A binder for this site on TniB, a protein from Pseudomonadota, faces a mixed chemical problem: valines and leucines on the target's helices lie among acidic side chains, so covering the hydrophobic surface also means accommodating charge. All structures and binding effects described here are computed predictions, not measurements.

Target sequence: MPTPIRIVRDRILKQDKGDRAFVELLLMARALGDVGLETLEVACDLILQTGSIAAAIVMNEMRRLSEVARPKTLRSITYTNLANRT

Starting minibinder, 92 residues: PARSRPIRTARDRRAYAELLARLEPLLARRPGNPDLAKIRIAYRAGRRLLRGGKPVPPHMVARLDEFIREYRRRNDDPAFDEVLRRLERIRA

Predicted structure:
Amino acid sequence: MPTPIRIVRDRILKQDKGDRAFVELLLMARALGDVGLETLEVACDLILQTGSIAAAIVMNEMRRLSEVARPKTLRSITYTNLANRT
Amino acid sequence: PARSRPIRTARDRRAYAELLARLEPLLARRPGNPDLAKIRIAYRAGRRLLRGGKPVPPHMVARLDEFIREYRRRNDDPAFDEVLRRLERIRA
């Protein structure tokens, strides 16, 4: 298991229902196909730099990384709206 | 190249940003090539870290290098060789 994923896993497993939350991350990685593990690893790397480690945040990061391959207009509209509300 | 350091200083961040800027048009001219999927993920992550003012972890830089070398083994596409040279200099 790649080191960033292992570190994030260990921290998520300490949380309430963390085992279920981590299984959901693995299922999302499987759903992304051939790039799923790389996407999960990169998302974990990004999250470790923020210090806020939660499965929902990892899933959002995985979603963003996979969505960047889609048209910029759709991605830009969605991302801009979320950023404006924080 | 045993040292593993993050891309943190202004100089290293500028060098990495220039590397990603060279990589962008190569990816854009080859849409949908599955051999480039891992490179696209690493490219997006690097861009996000640089835009966010965050260091780029050394193993993420190593992954980009690995993915480009894997692509080059499977494809006769020397346009990526300049990116590999820049990666080597950044990682030295």

Each candidate makes one change to the best design so far and is compared with it.

## Candidate 1: position 67

Phenylalanine 67, which rests against target Glu38 from the binder's third helix, changes to tyrosine. With this change, the binder likely ranks above the starting design, and Tyr67 is carried forward. The new ring only grazes Glu38, but binder Arg63 gains contact with target Val42 and a salt bridge to Asp45, so the benefit may be indirect.

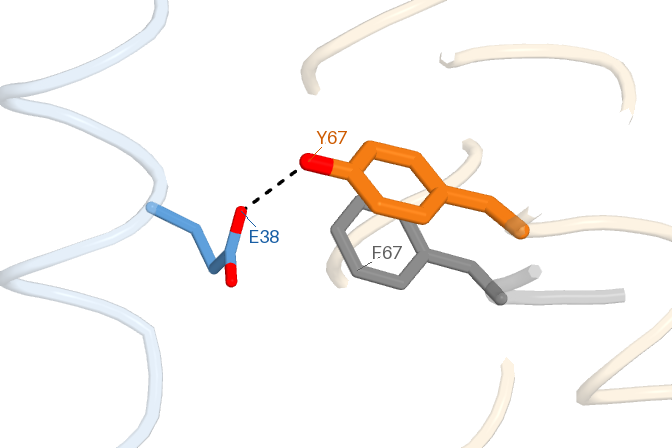
Phenylalanine 67 (gray) to tyrosine (orange), with target Glu38 (blue). The close-ups each come from a single predicted structure, whose polar contacts are dashed; some don't hold up in repeat predictions, and the text doesn't count them.

## Candidate 2: position 38

Lysine 38, on the second helix and touching target Glu38, changes to tyrosine. This variant is predicted to lose much of its affinity. No reliable bound arrangement emerges, perhaps because a bulky neutral ring replaces a flexible positive charge beside an acid.

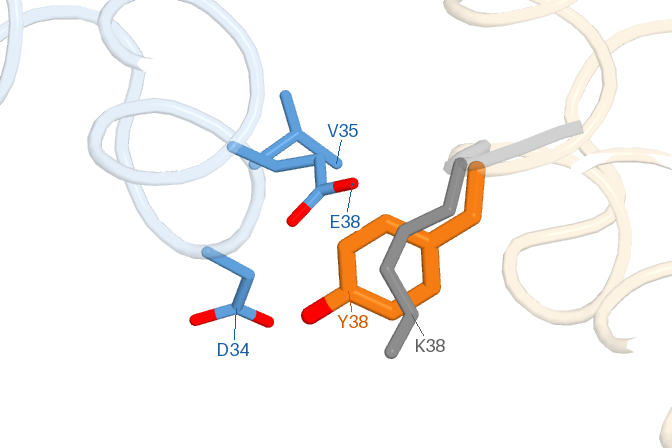
Lysine 38 to tyrosine, with target Asp34, Val35 and Glu38.

## Candidate 3: position 59

Histidine 59, on the third helix and hydrogen-bonded to target Asp45, changes to tyrosine. For this change, predicted binding is far lower. The complex cannot be modelled with confidence; the longer tyrosine probably cannot reproduce the histidine's bonding geometry.

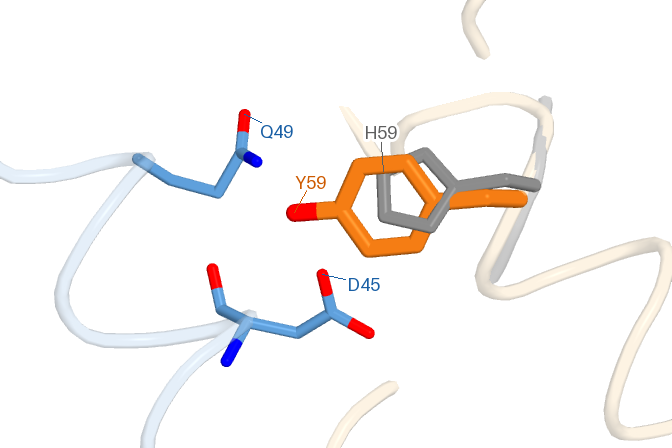
Histidine 59 to tyrosine, overlaid on the earlier pose, with target Asp45 and Gln49.

## Candidate 4: position 44

Arginine 44 changes to isoleucine. From the second helix, the arginine touches target Leu65 and Glu67 and hydrogen-bonds to the Leu65 backbone. The modelled interaction is essentially undisturbed in strength, and the change is not kept. The binder shifts: Ile44 meets target Val68, while binder Arg40 and Ile41 reach target Ala69, possibly offsetting the lost bond.

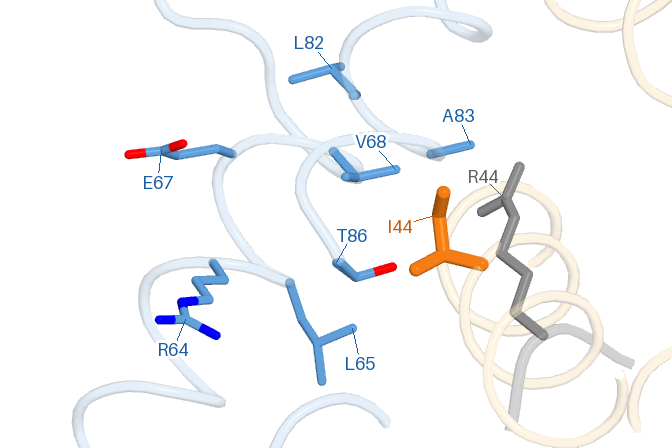
Arginine 44 to isoleucine, with target residues including Leu65, Glu67 and Val68.

## Candidate 5: position 63

Arginine 63, on the third helix, changes to isoleucine. The arginine forms salt bridges with target Glu41 and Asp45 and touches Val42. In the prediction, the change seems to hurt badly. The binder finds no dependable placement, plausibly because both acids lose a positive partner.

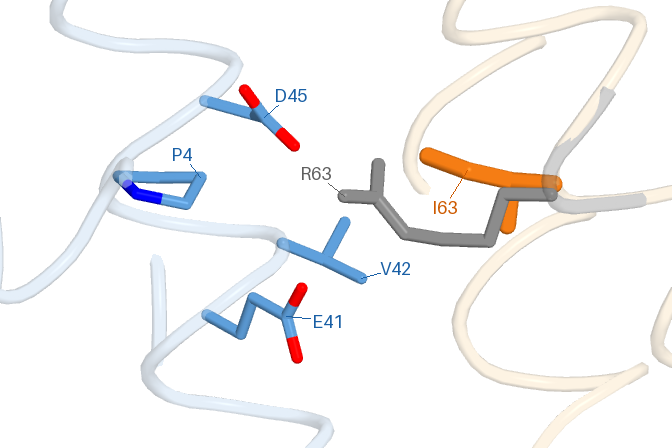
Arginine 63 to isoleucine, overlaid on the earlier pose, with target Glu41, Val42 and Asp45.

## Candidate 6: position 41

Isoleucine 41, on the second helix against target Val35, Thr39 and Val42, changes to alanine. The mutant's computed binding is greatly diminished. Its placement is uncertain, and a lone methyl group is probably too small to cover this largely hydrophobic patch.

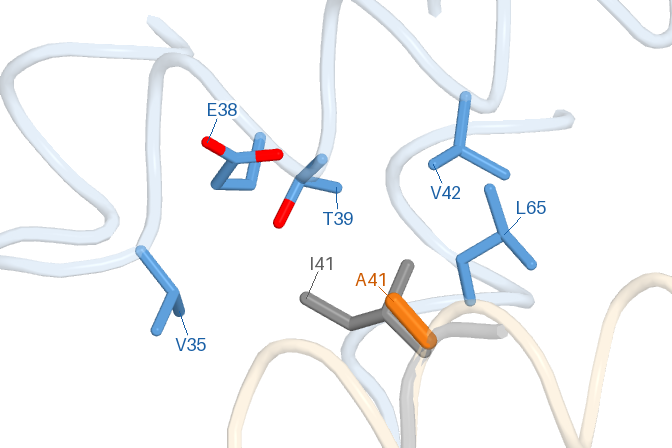
Isoleucine 41 to alanine, overlaid on the earlier pose, with target Val35, Thr39 and Val42.

## Candidate 7: position 63

Arginine 63, the partner of target Glu41 and Asp45, changes to phenylalanine. With this ring, the binder likely ranks far below the best design so far. No convincing complex appears. Neither branched nor aromatic bulk replaces arginine, suggesting that its charge matters.

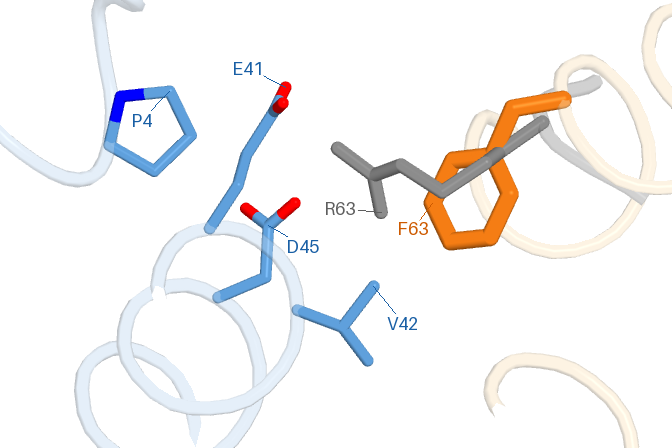
Arginine 63 to phenylalanine, overlaid on the earlier pose, with target Glu41, Val42 and Asp45.

## Candidate 8: position 37

Alanine 37, on the second helix against target Val35, changes to isoleucine. The variant is expected to lose affinity. Its contacts cannot be assigned reliably, but the larger side chain may crowd a close approach.

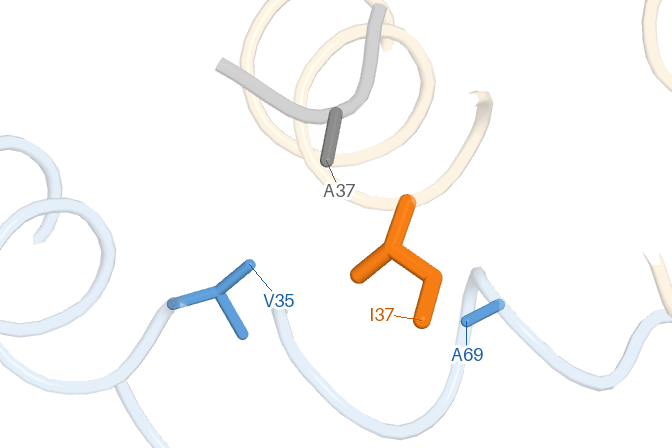
Alanine 37 to isoleucine, with target Val35 and Ala69.

## Candidate 9: position 44

Arginine 44, which touches target Leu65 and Glu67 and bonds to the Leu65 backbone, changes to tyrosine. For this change, predicted binding is far higher, and Tyr44 is carried forward. It lies against target Arg64, Leu65 and Val68 and hydrogen-bonds to Arg64. Binder Arg40 and Ile41 reach target Ala69, though Ile41 leaves Thr39. Because the Ala69 contacts also appear with isoleucine at 44, the gain more likely comes from the ring's broader packing and its hydroxyl.

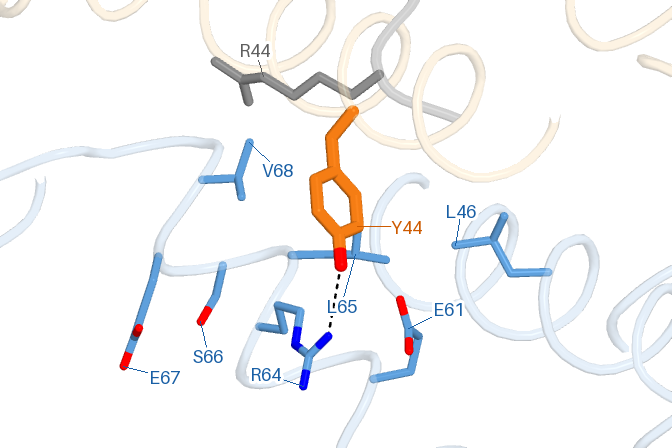
Arginine 44 to tyrosine, with target residues including Arg64, Leu65 and Val68.

## Candidate 10: position 45

Alanine 45, on the second helix against target Leu46, changes to valine. Due to this change, the modelled interaction is severely undermined. Val45 meets target Val42 instead, and its branching may hold the helices apart.

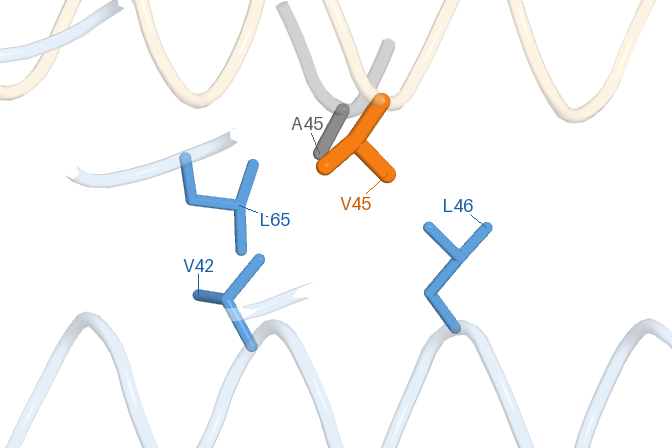
Alanine 45 to valine, with target Val42, Leu46 and Leu65.

## Candidate 11: position 40

Arginine 40, on the second helix, changes to tyrosine. The arginine runs along target Val68, Ala69 and Pro71 and hydrogen-bonds to the Ala69 backbone. The change seems to hurt predicted binding greatly. Tyr40 still touches Val68 and Ala69, so the loss probably reflects the missing bond and Pro71 contact.

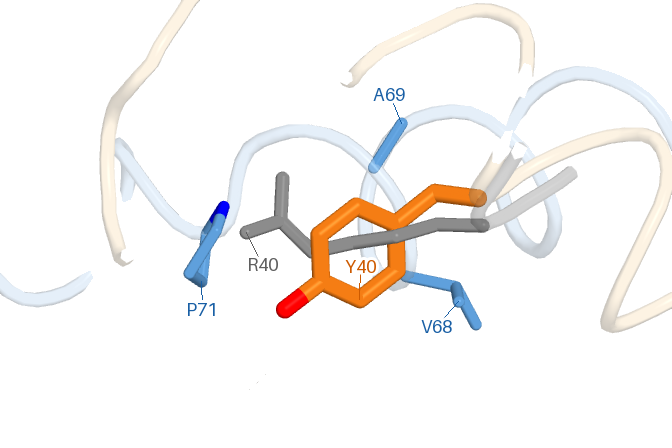
Arginine 40 to tyrosine, with target Val68, Ala69 and Pro71.

## Candidate 12: position 40

Arginine 40, with its bond to the backbone of target Ala69, changes to phenylalanine. The mutant's computed binding is sharply diminished. The binder shifts, placing Phe40 against target Val68, Pro71 and Leu74, and binder Tyr44 loses its packing against target Arg64. Both aromatic replacements lack the backbone bond, which hydrophobic contact apparently cannot replace.

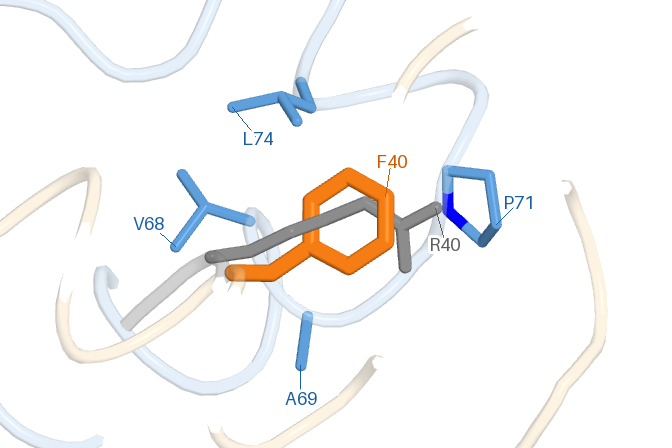
Arginine 40 to phenylalanine, with target Val68, Ala69, Pro71 and Leu74.

## Candidate 13: position 45

Alanine 45, in contact with target Leu46, changes to glycine. With glycine, the binder likely ranks above the best design so far, and Gly45 is carried forward. It only brushes target Val42 and Leu46, while binder Ile41 gains target Glu38 and Thr39. Binder Lys38 trades its salt bridge to Glu38 for contact with target Val35, and binder Met60 leaves target Asp45. Glycine usually costs helix stability, but here it may let neighboring side chains settle closer.

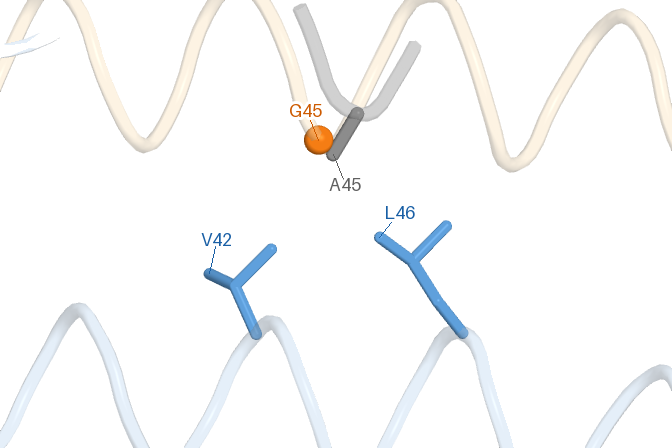
Alanine 45 to glycine, with target Val42 and Leu46.

## Candidate 14: position 67

Tyrosine 67, now touching and hydrogen-bonded to target Glu38, changes to lysine. The variant is predicted to lose affinity. Lys67 hardly reaches Glu38, although binder Lys38 and Arg63 engage it, and binder Leu49 and Lys54 lose hydrogen bonds to target Gln49. A well-placed ring and hydroxyl appear more useful here than an opposite charge.

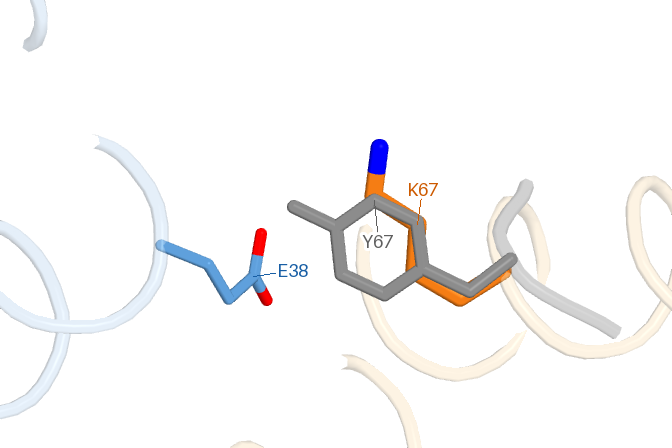
Tyrosine 67 to lysine, with target Glu38.

## Candidate 15: position 29

Arginine 29, on the first helix without lasting target contact, changes to alanine. The computed binding strength is essentially undisturbed, and the change is not kept. Ala29 makes no persistent contact either, which probably explains the tolerance. Elsewhere, binder Met60 replaces Leu49 against target Asp45 and both bonds to target Gln49 disappear, so those bonds alone are unlikely to explain the previous result.

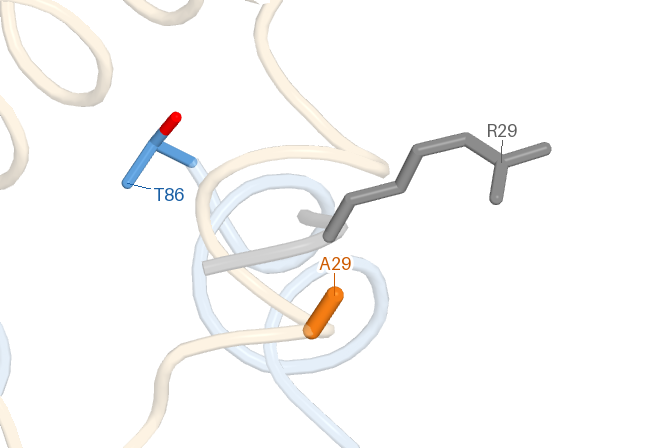
Arginine 29 to alanine, with target Thr86.

## Candidate 16: position 49

Leucine 49, on the second helix, changes to serine. The leucine touches target Asp45, Leu46 and Gln49, and its backbone hydrogen-bonds to Gln49. The change seems to hurt badly in the model. Ser49 bonds to Gln49 but loses the packing, and binder Lys38 leaves target Val35. Hydrophobic coverage is probably the leucine's main contribution.

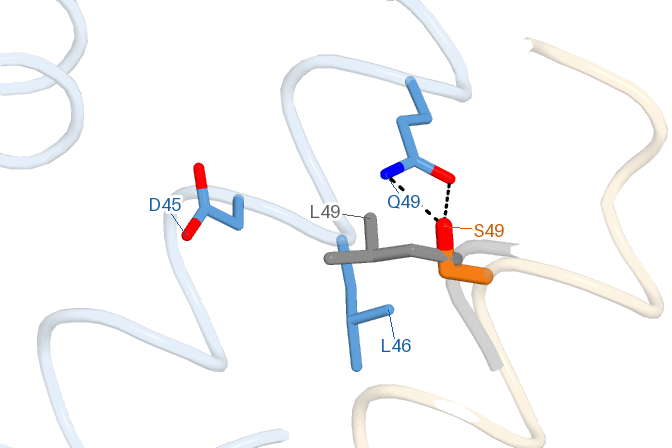
Leucine 49 to serine, with target Asp45, Leu46 and Gln49.

## The best design overall

Candidate 13 combines phenylalanine 67 to tyrosine, arginine 44 to tyrosine and alanine 45 to glycine. It is predicted to bind far better than the start, with a confidently modelled interface.

Final sequence: PARSRPIRTARDRRAYAELLARLEPLLARRPGNPDLAKIRIAYYGGRRLLRGGKPVPPHMVARLDEYIREYRRRNDDPAFDEVLRRLERIRA

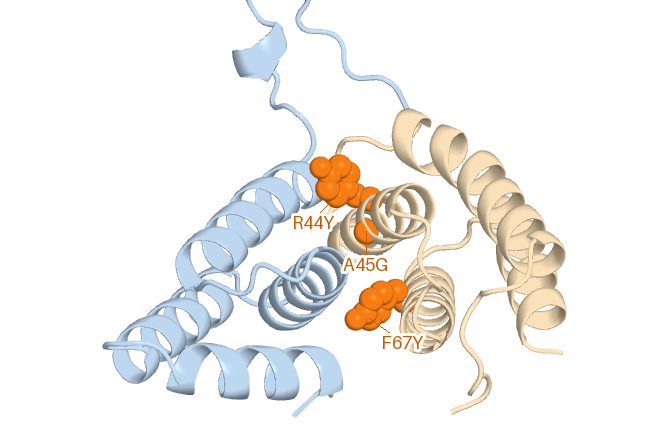
The final complex, with the target pale blue, the binder pale orange and the changed side chains as orange spheres.

## What the predictions favor

Along the binder's second helix, the predictions favor close hydrophobic packing: Ile41 over target Val35, Thr39 and Val42, Tyr44 across target Arg64, Leu65 and Val68, and Leu49 against target Leu46. Small residues suit the positions nearby, with alanine at 37 and glycine at 45.

Around that core, they favor specific polar partners: binder Arg40 for the backbone of target Ala69, and binder His59, Arg63 and Tyr67 for target Asp45, Glu41 and Glu38, respectively.

They disfavor branched bulk at binder positions 37 and 45, small side chains at 41 and 49, aromatic rings at 40, tyrosine at 38 or 59, hydrophobic residues at 63 and lysine at 67.